A phenylalanine on a helix of the target, with leucine, methionine and tyrosine side chains nearby, gives this binding site a large, flat, nonpolar ring for a binder to lean against. The target is a putative tail assembly chaperone from Gorganvirus, possibly just one domain of it, and the binder is a 79-residue minibinder. Every structure and outcome here is computed, and no binding has been measured.

Target sequence: MNISKLSNALGALVKDDTKWLTISDSFKLCVGRLSVESQVYNSRMSDWVSKNKQVDQEFFNNIYAYVINEDTVSFISEVLIIDWDLIDDDGKKVKFTSKGIKEILEHPSLGVPICTRVLQFAMLGENFNAKWEDKIVKNS

Starting binder: MDNIFYHTMIVAGLFQMANPSYAGEKVPEGDEELLEYLIRMLEDVIERLEDPGEDKEWLEAIKEEIIRLIKALIRKINQ

Here is the predicted structure of the unmutated complex.
């Protein structure tokens, strides 16, 4: 039995609910998997729907046709982005807040590229493959 | 799986982002109608994957998620 081959196969079958996406040296995002199979996604989606304006399909159809807008930013910031690792100009860590990430995503030149990268990252299941070594932490 | 309807709306919107000329119908709330909708959307994505110039990686991800939604919905219906 090849242990490395088994480890790779297990990682592809077992997905993590979140993974870190590097935007730059000083800015990383903890992104949730955009899938009905993710408990983190399902929980946050339920919360988002219950707390925000009524979500309807005309709204979503119009939003996704052209431009990242206020409601797309709300979805990405409150459902898909779990946390950040952000270092300011003074080298100090910045605490994650929903307002803070929304301000970045609403930035006229930075928001759309970051939103697009988050959506593309979150949709690809291979980005969330688990590492089996992390699952066997007690035995090592 | 309470989120099957809402997640279907998100996936349909993501399909529209990749294909701006797509004119989708409203996502139905009933389970059997939703299943029919998901099957039609799957057929559309598969057909789009045959077109030259399409973003194959993005459409493949959408296809796989539609299949996951169909499986989740069938499981819900059979409960």
């Amino acid at each position: 039995m090849n242990i490395s081959k088994l480890s790779n196969a297990l990682g592809a079958l077992v997905k993590d609910d979140t993974k870190w996406l590097t935007i730059s040296d000083s800015f990383k995002l903890c992104v949730g998997r955009l899938s009905v199979e993710s408990q983190v996604y399902n929980s946050r989606m339920s919360d988002w729907v219950s707390k925000n304006k009524q979500v309807d399909q005309e709204f979503f159809n119009n939003i996704y046709a052209y431009v990242i807008n206020e409601d797309t930013v709300s979805f990405i910031s409150e459902v898909l982005i779990i946390d950040w690792d952000l270092i300011d100009d003074d080298g100090k860590k910045v605490k994650f807040t929903s307002k803070g990430i929304k301000e970045i995503l609403e930035h006229p030149s930075l928001g759309v590229p970051i939103c697009t990268r988050v959506l593309q990252f979150a949709m690809l299941g291979e980005n969330f493959n688990a590492k089996w070594e992390d699952k066997i932490v007690k035995n090592s | 799986m309470d989120n099957i309807f809402y997640h279907t709306m998100i996936v349909a919107g993501l399909f529209q982002m990749a294909n701006p000329s797509y004119a989708g119908e409203k996502v139905p709330e009933g389970d059997e109608e939703l299943l029919e909708y998901l099957i039609r959307m799957l057929e559309d994505v598969i057909e789009r994957l045959e077109d030259p110039g399409e973003d194959k990686e993005w459409l493949e991800a959408i296809k796989e998620e539609i299949i996951r939604l169909i499986k989740a919905l069938i499981r819900k219906i059979n409960q």

The phenylalanine is the target's F60. Binder helix 1 meets it with M9 and I10, while binder H7 hydrogen-bonds to the target's Y41. From binder helix 3, W58 rests against the target's M123, E65 hydrogen-bonds to its S35 and the backbone of its V36, and R68 forms a salt bridge with its E37. All mutations are in the binder, and each mutant is built on and compared with the best design so far, called the reference.

For the E57H+L69K mutant, binding probably deteriorates sharply. In the reference, E57 lies against the target's L124 and L69 against its V36, both from helix 3. The mutant cannot be placed reliably, so its contacts are unknown. A charged lysine may be a poor neighbor for valine, but the histidine could also be responsible.

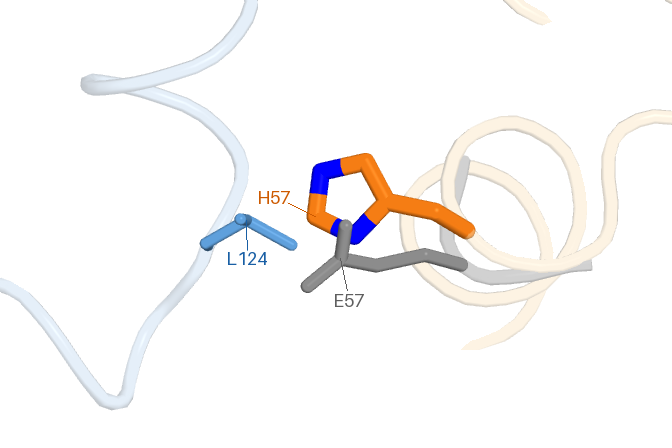
E57H by the target's L124, with the mutant laid onto the reference pose; in close-ups, old side chains are gray, new ones orange and target residues blue. Here and below, any dashes link polar atoms that lie close in one sampled model; the discussion ignores those that don't recur across predictions.

The predicted outcome for Y6L+I10Y is a large loss. On helix 1, Y6 covers the target's M45 and V49, and I10 nestles among its L34, F60 and F75. No trustworthy arrangement emerges for the mutant. One possibility is that a tyrosine ring overfills the space that isoleucine occupies.

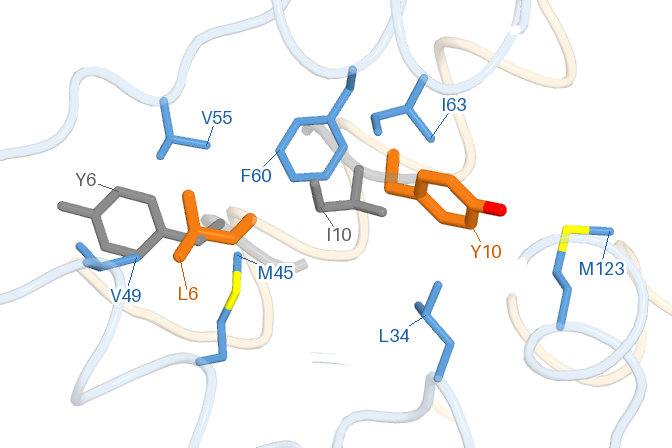
I10Y and Y6L with target residues including L34, M45, V49 and F60.

Under L14V+E65Y, the interface is expected to become much weaker. Position 14 trades the target's L119 and M123 for its Y64. Tyrosine at 65 still touches the target's M123 but loses the hydrogen bonds to S35 and V36. The binder shifts, and H7 gives up its bond to the target's Y41, suggesting that these polar contacts help hold it in register.

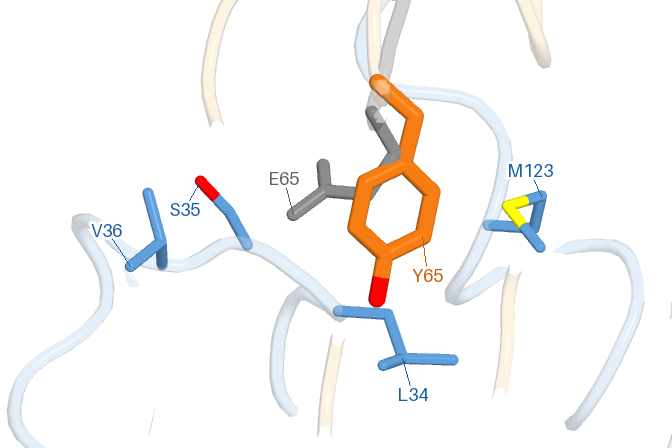
E65Y with the target's L34, S35, V36 and M123.

Modelling K26A+A61M suggests far poorer binding. K26, in a binder loop, lies along the target's Q57, and A61 in helix 3 touches its M123. The mutant's placement is too uncertain to interpret. Alanine can fit where surfaces approach closely, so methionine may simply lack room.

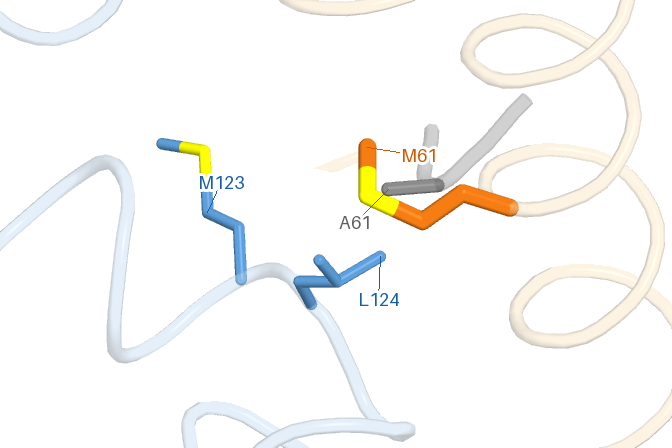
A61M beside the target's M123 and L124.

As a result of I10E+K26E, predicted affinity decreases. Glutamate at 10 retains the target's L34, F60 and F75 as neighbors and adds hydrogen bonds to its Y41 and Y64. Meanwhile, position 26 lets go of the target's Q57, as does the backbone hydrogen bond from binder V27. New hydrogen bonds need not be a net gain, since they may not repay the cost of taking a carboxylate out of water.

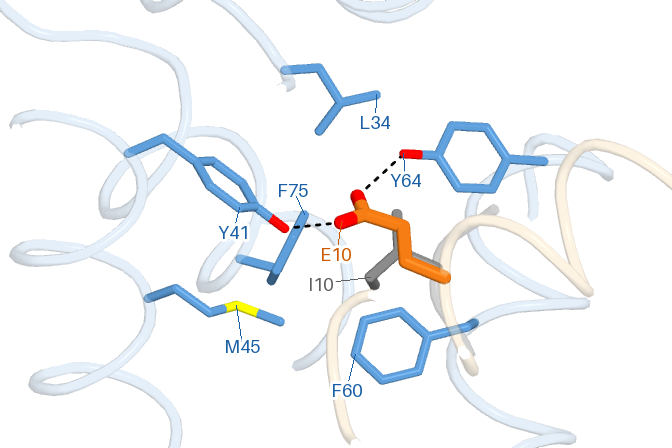
I10E among target residues including L34, Y41, F60, Y64 and F75.

For the M9V+A12Q mutant, binding probably improves. M9 stretches across the target's V55, D56, Q57 and F60, whereas valine touches only F60. One turn along helix 1, A12 has no steady partner, and glutamine just grazes the target's N61. The contacts do not readily explain the gain, though a shorter side chain at 9 may let the helix sit more comfortably. This mutant becomes the reference.

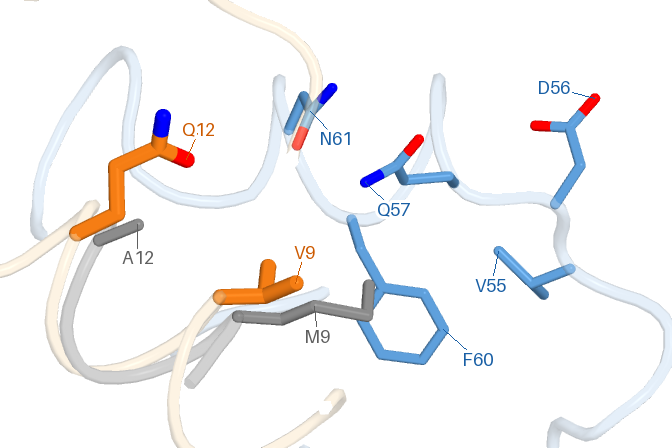
M9V and A12Q with the target's V55, D56, Q57, F60 and N61.

The computed outcome for Y6F+M17L, against this new reference, is a loss. Without its hydroxyl, the ring at 6 keeps the target's V49 but exchanges F60 for M45 and V55. Leucine at 17 reaches the target's Y64 and Y66, where methionine has no steady contact. The added nonpolar contact looks helpful, and the structure offers no clear reason for the decline.

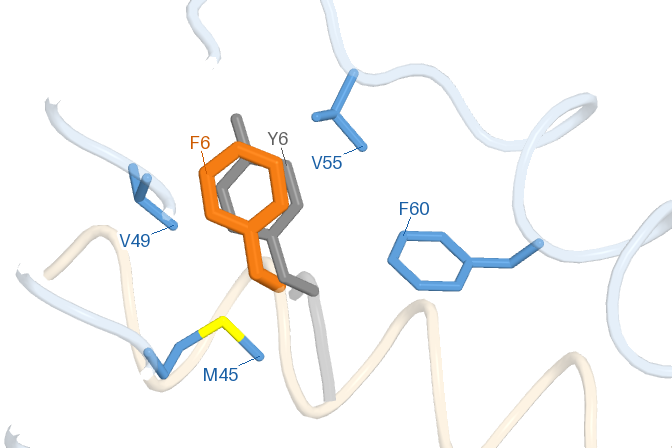
Y6F with the target's M45, V49, V55 and F60.

Under F5H+L14I, the modelled interface becomes neither stronger nor weaker. Histidine at 5 drops the contact that phenylalanine makes with the target's Q57, while isoleucine at 14 keeps its M123 and adds its F60. Either both changes matter little or they cancel, and the reference stays as it is.

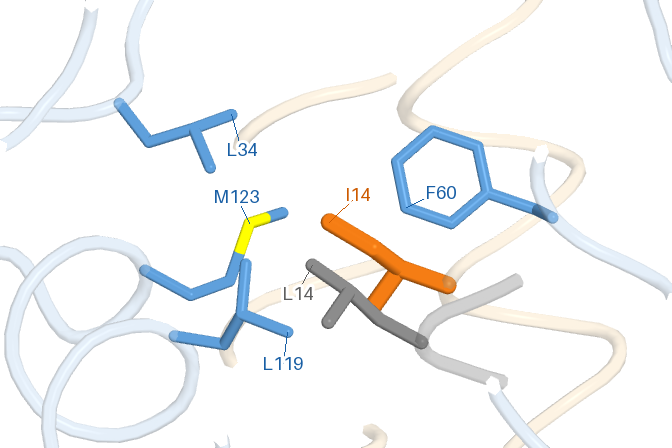
L14I with the target's L34, F60, L119 and M123.

Modelling N3E+L69Y points to much poorer binding. N3, in the loop before helix 1, hydrogen-bonds to the target's S46 and the backbone of its N42, while L69 only brushes its V36. No dependable complex is found for the mutant. Glutamate lacks asparagine's amide donor and tyrosine is bulkier than leucine, so either could be at fault.

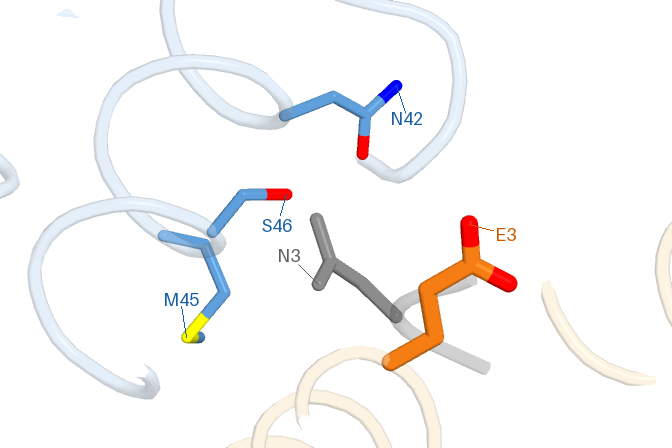
N3E near the target's N42, M45 and S46, with the mutant laid onto the reference pose.

As a result of H7L+W58H, expected affinity falls steeply. Leucine at 7 keeps the target's L34, S35, V36 and Y41 around it but cannot hydrogen-bond to Y41. At 58, tryptophan spreads over the target's L119, Q120 and M123, whereas the smaller histidine merely skims L124. A polar anchor and a broad aromatic contact disappear together, so their costs cannot be separated.

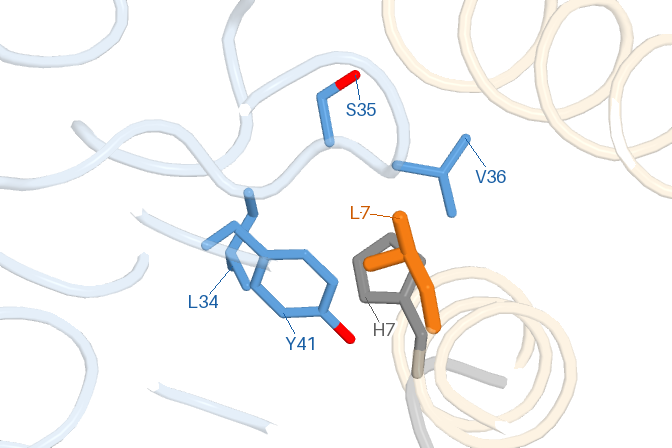
H7L with the target's L34, S35, V36 and Y41.

For the H7M+E57F mutant, binding probably deteriorates greatly. Methionine, like leucine, keeps the neighbors of position 7 but loses the hydrogen bond to the target's Y41. Phenylalanine at 57 touches the target's L124, just as glutamate does. The missing bond is common to both mutants at 7, which suggests that filling this space is not enough, although neither isolates the effect.

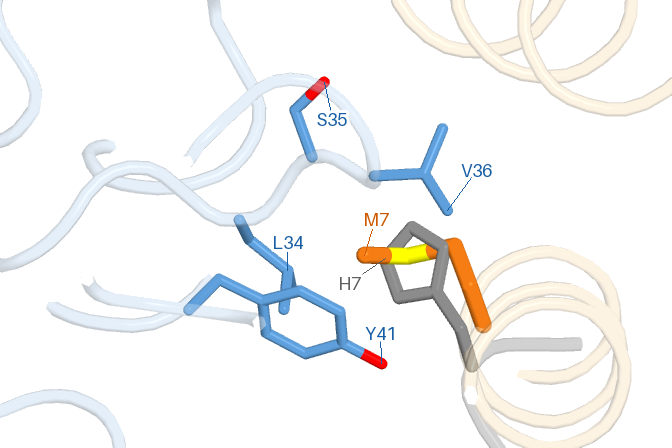
H7M with the target's L34, S35, V36 and Y41.

The predicted outcome for Y6R+V9A is a gain. Arginine preserves tyrosine's contacts with the target's V49 and F60, plausibly through the nonpolar stem of its side chain. Alanine at 9 leaves F60, and its backbone hydrogen-bonds to the target's N61, as does binder Q12. Shrinking position 9 again accompanies an improvement, perhaps by letting helix 1 draw closer. Both mutations are carried forward.

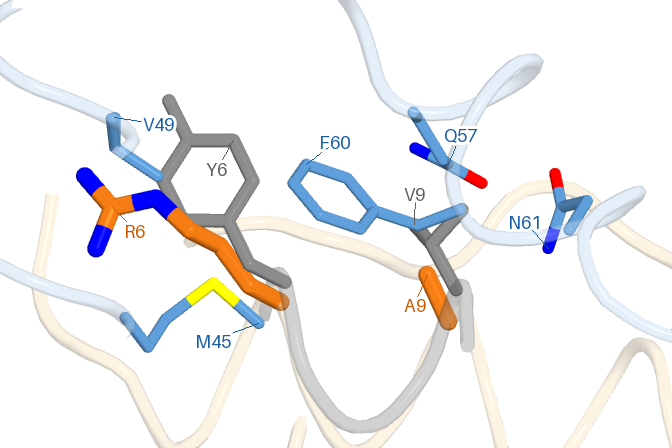
Y6R and V9A with the target's M45, V49, Q57, F60 and N61.

Under M17I+E65A, the interface is expected to become far weaker. The binder adopts a different pose, in which position 17 moves from the target's A65 to its F75. Alanine at binder position 65 cannot keep the hydrogen bonds to the target's S35 and V36 and ends up beside its F60. As with tyrosine there, the binder moves when those bonds go, consistent with glutamate acting as an anchor.

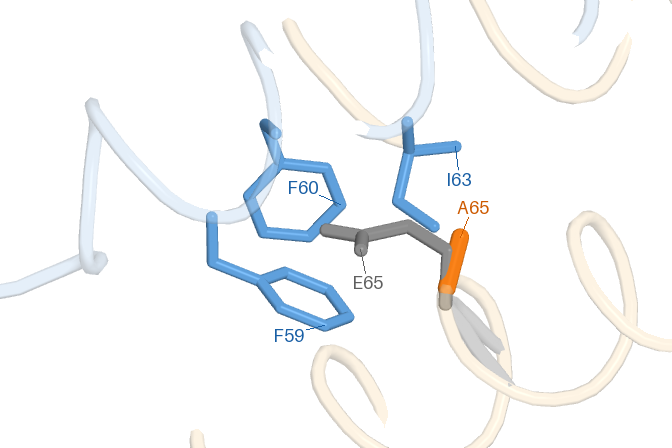
E65A by the target's F59, F60 and I63, with the reference binder laid onto the mutant's pose.

Modelling R6K+G13F suggests poorer binding. Lysine keeps arginine's contacts with the target's V49 and F60. G13 only grazes the target's N61, but phenylalanine reaches its I63, A65, Y66, V67 and T72. The binder shifts and A9 loses its backbone bond to N61, so the large ring may gain its contacts by displacing helix 1.

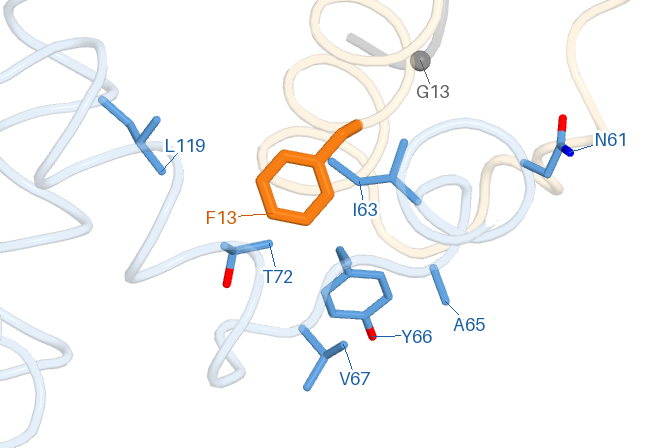
G13F with target residues including N61, I63, A65, Y66, V67 and T72.

As a result of W58N+E65L, computed affinity drops sharply. In the reference, W58 spans the target's Y64, Q120, M123 and L124, and E65 bonds to its S35 and V36. The mutant has no credible placement. Asparagine offers little nonpolar surface and leucine's side chain cannot hydrogen-bond, so helix 3 presumably loses both kinds of grip.

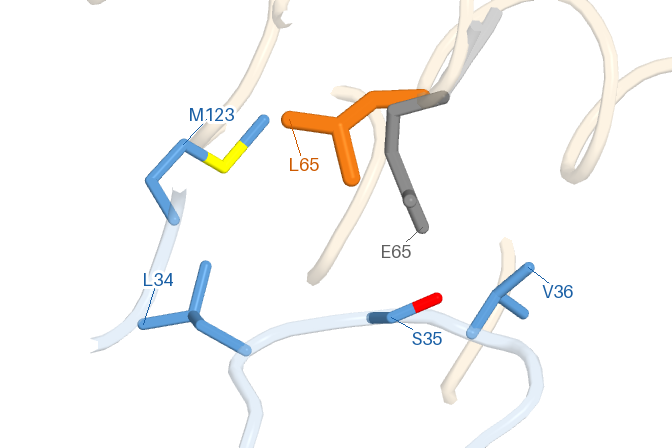
E65L near the target's L34, S35, V36 and M123, with the mutant laid onto the reference pose.

For the L14A+L69I mutant, binding probably improves. Alanine at 14 keeps the target's Y64 and releases its M123, while isoleucine at 69 touches its V36 only lightly. Elsewhere, binder I10 regains the target's F75, binder M1 settles against its Y41 and M45, and N3 loses its hydrogen bonds. The gain may come from this resettling of helix 1, since neither new side chain adds a contact. Both mutations are kept.

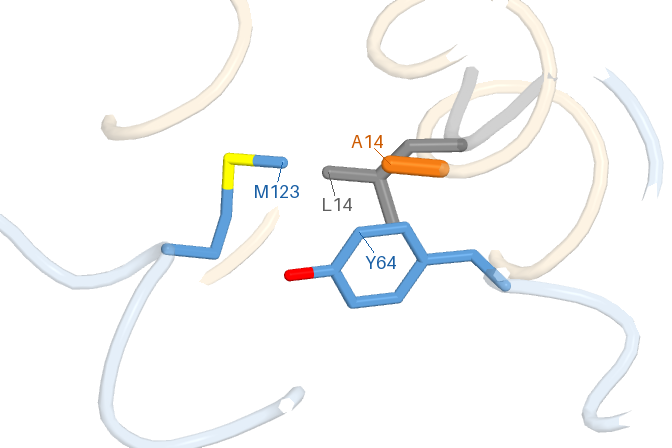
L14A with the target's Y64 and M123.

This mutant is the best design overall. It differs from the start by Y6R+M9A+A12Q+L14A+L69I and is predicted to bind far better, with a confidently modelled interface.

Final binder: MDNIFRHTAIVQGAFQMANPSYAGEKVPEGDEELLEYLIRMLEDVIERLEDPGEDKEWLEAIKEEIIRIIKALIRKINQ

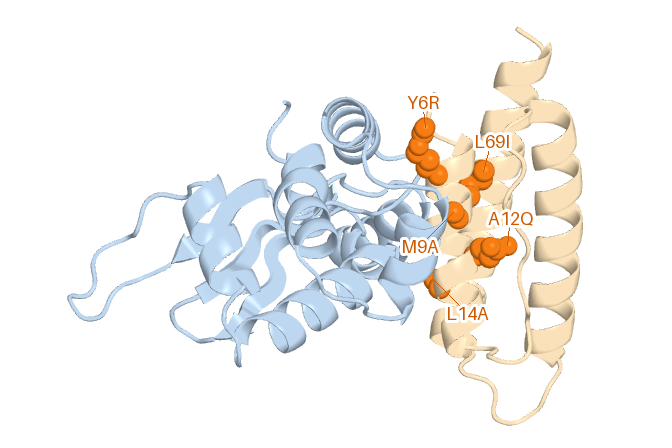
The final complex, with the target pale blue, the binder pale orange and side chains that differ from the start as orange spheres.

Because mutations come in pairs, the preferences of single positions remain inferences. On helix 1, the predictions favor a medium nonpolar side chain, I10, against the target's L34, F60, Y64 and F75, with small residues around it at 9, 13 and 14. They also favor H7 bonding to the target's Y41, a long side chain such as R6 across its V49 and F60, and Q12 reaching its N61.

On helix 3, they favor the broad ring of W58 over the target's M123 and L124, a small A61, an aliphatic residue at 69 and the carboxylate of E65 at the target's S35 and V36. The salt bridge from R68 to the target's E37 remains but is untested. The changes to avoid, on these predictions, are a charge or ring at 10, bulk at 13 or 61, a smaller side chain at 58, and any replacement that removes the hydrogen bonds at 7 or 65.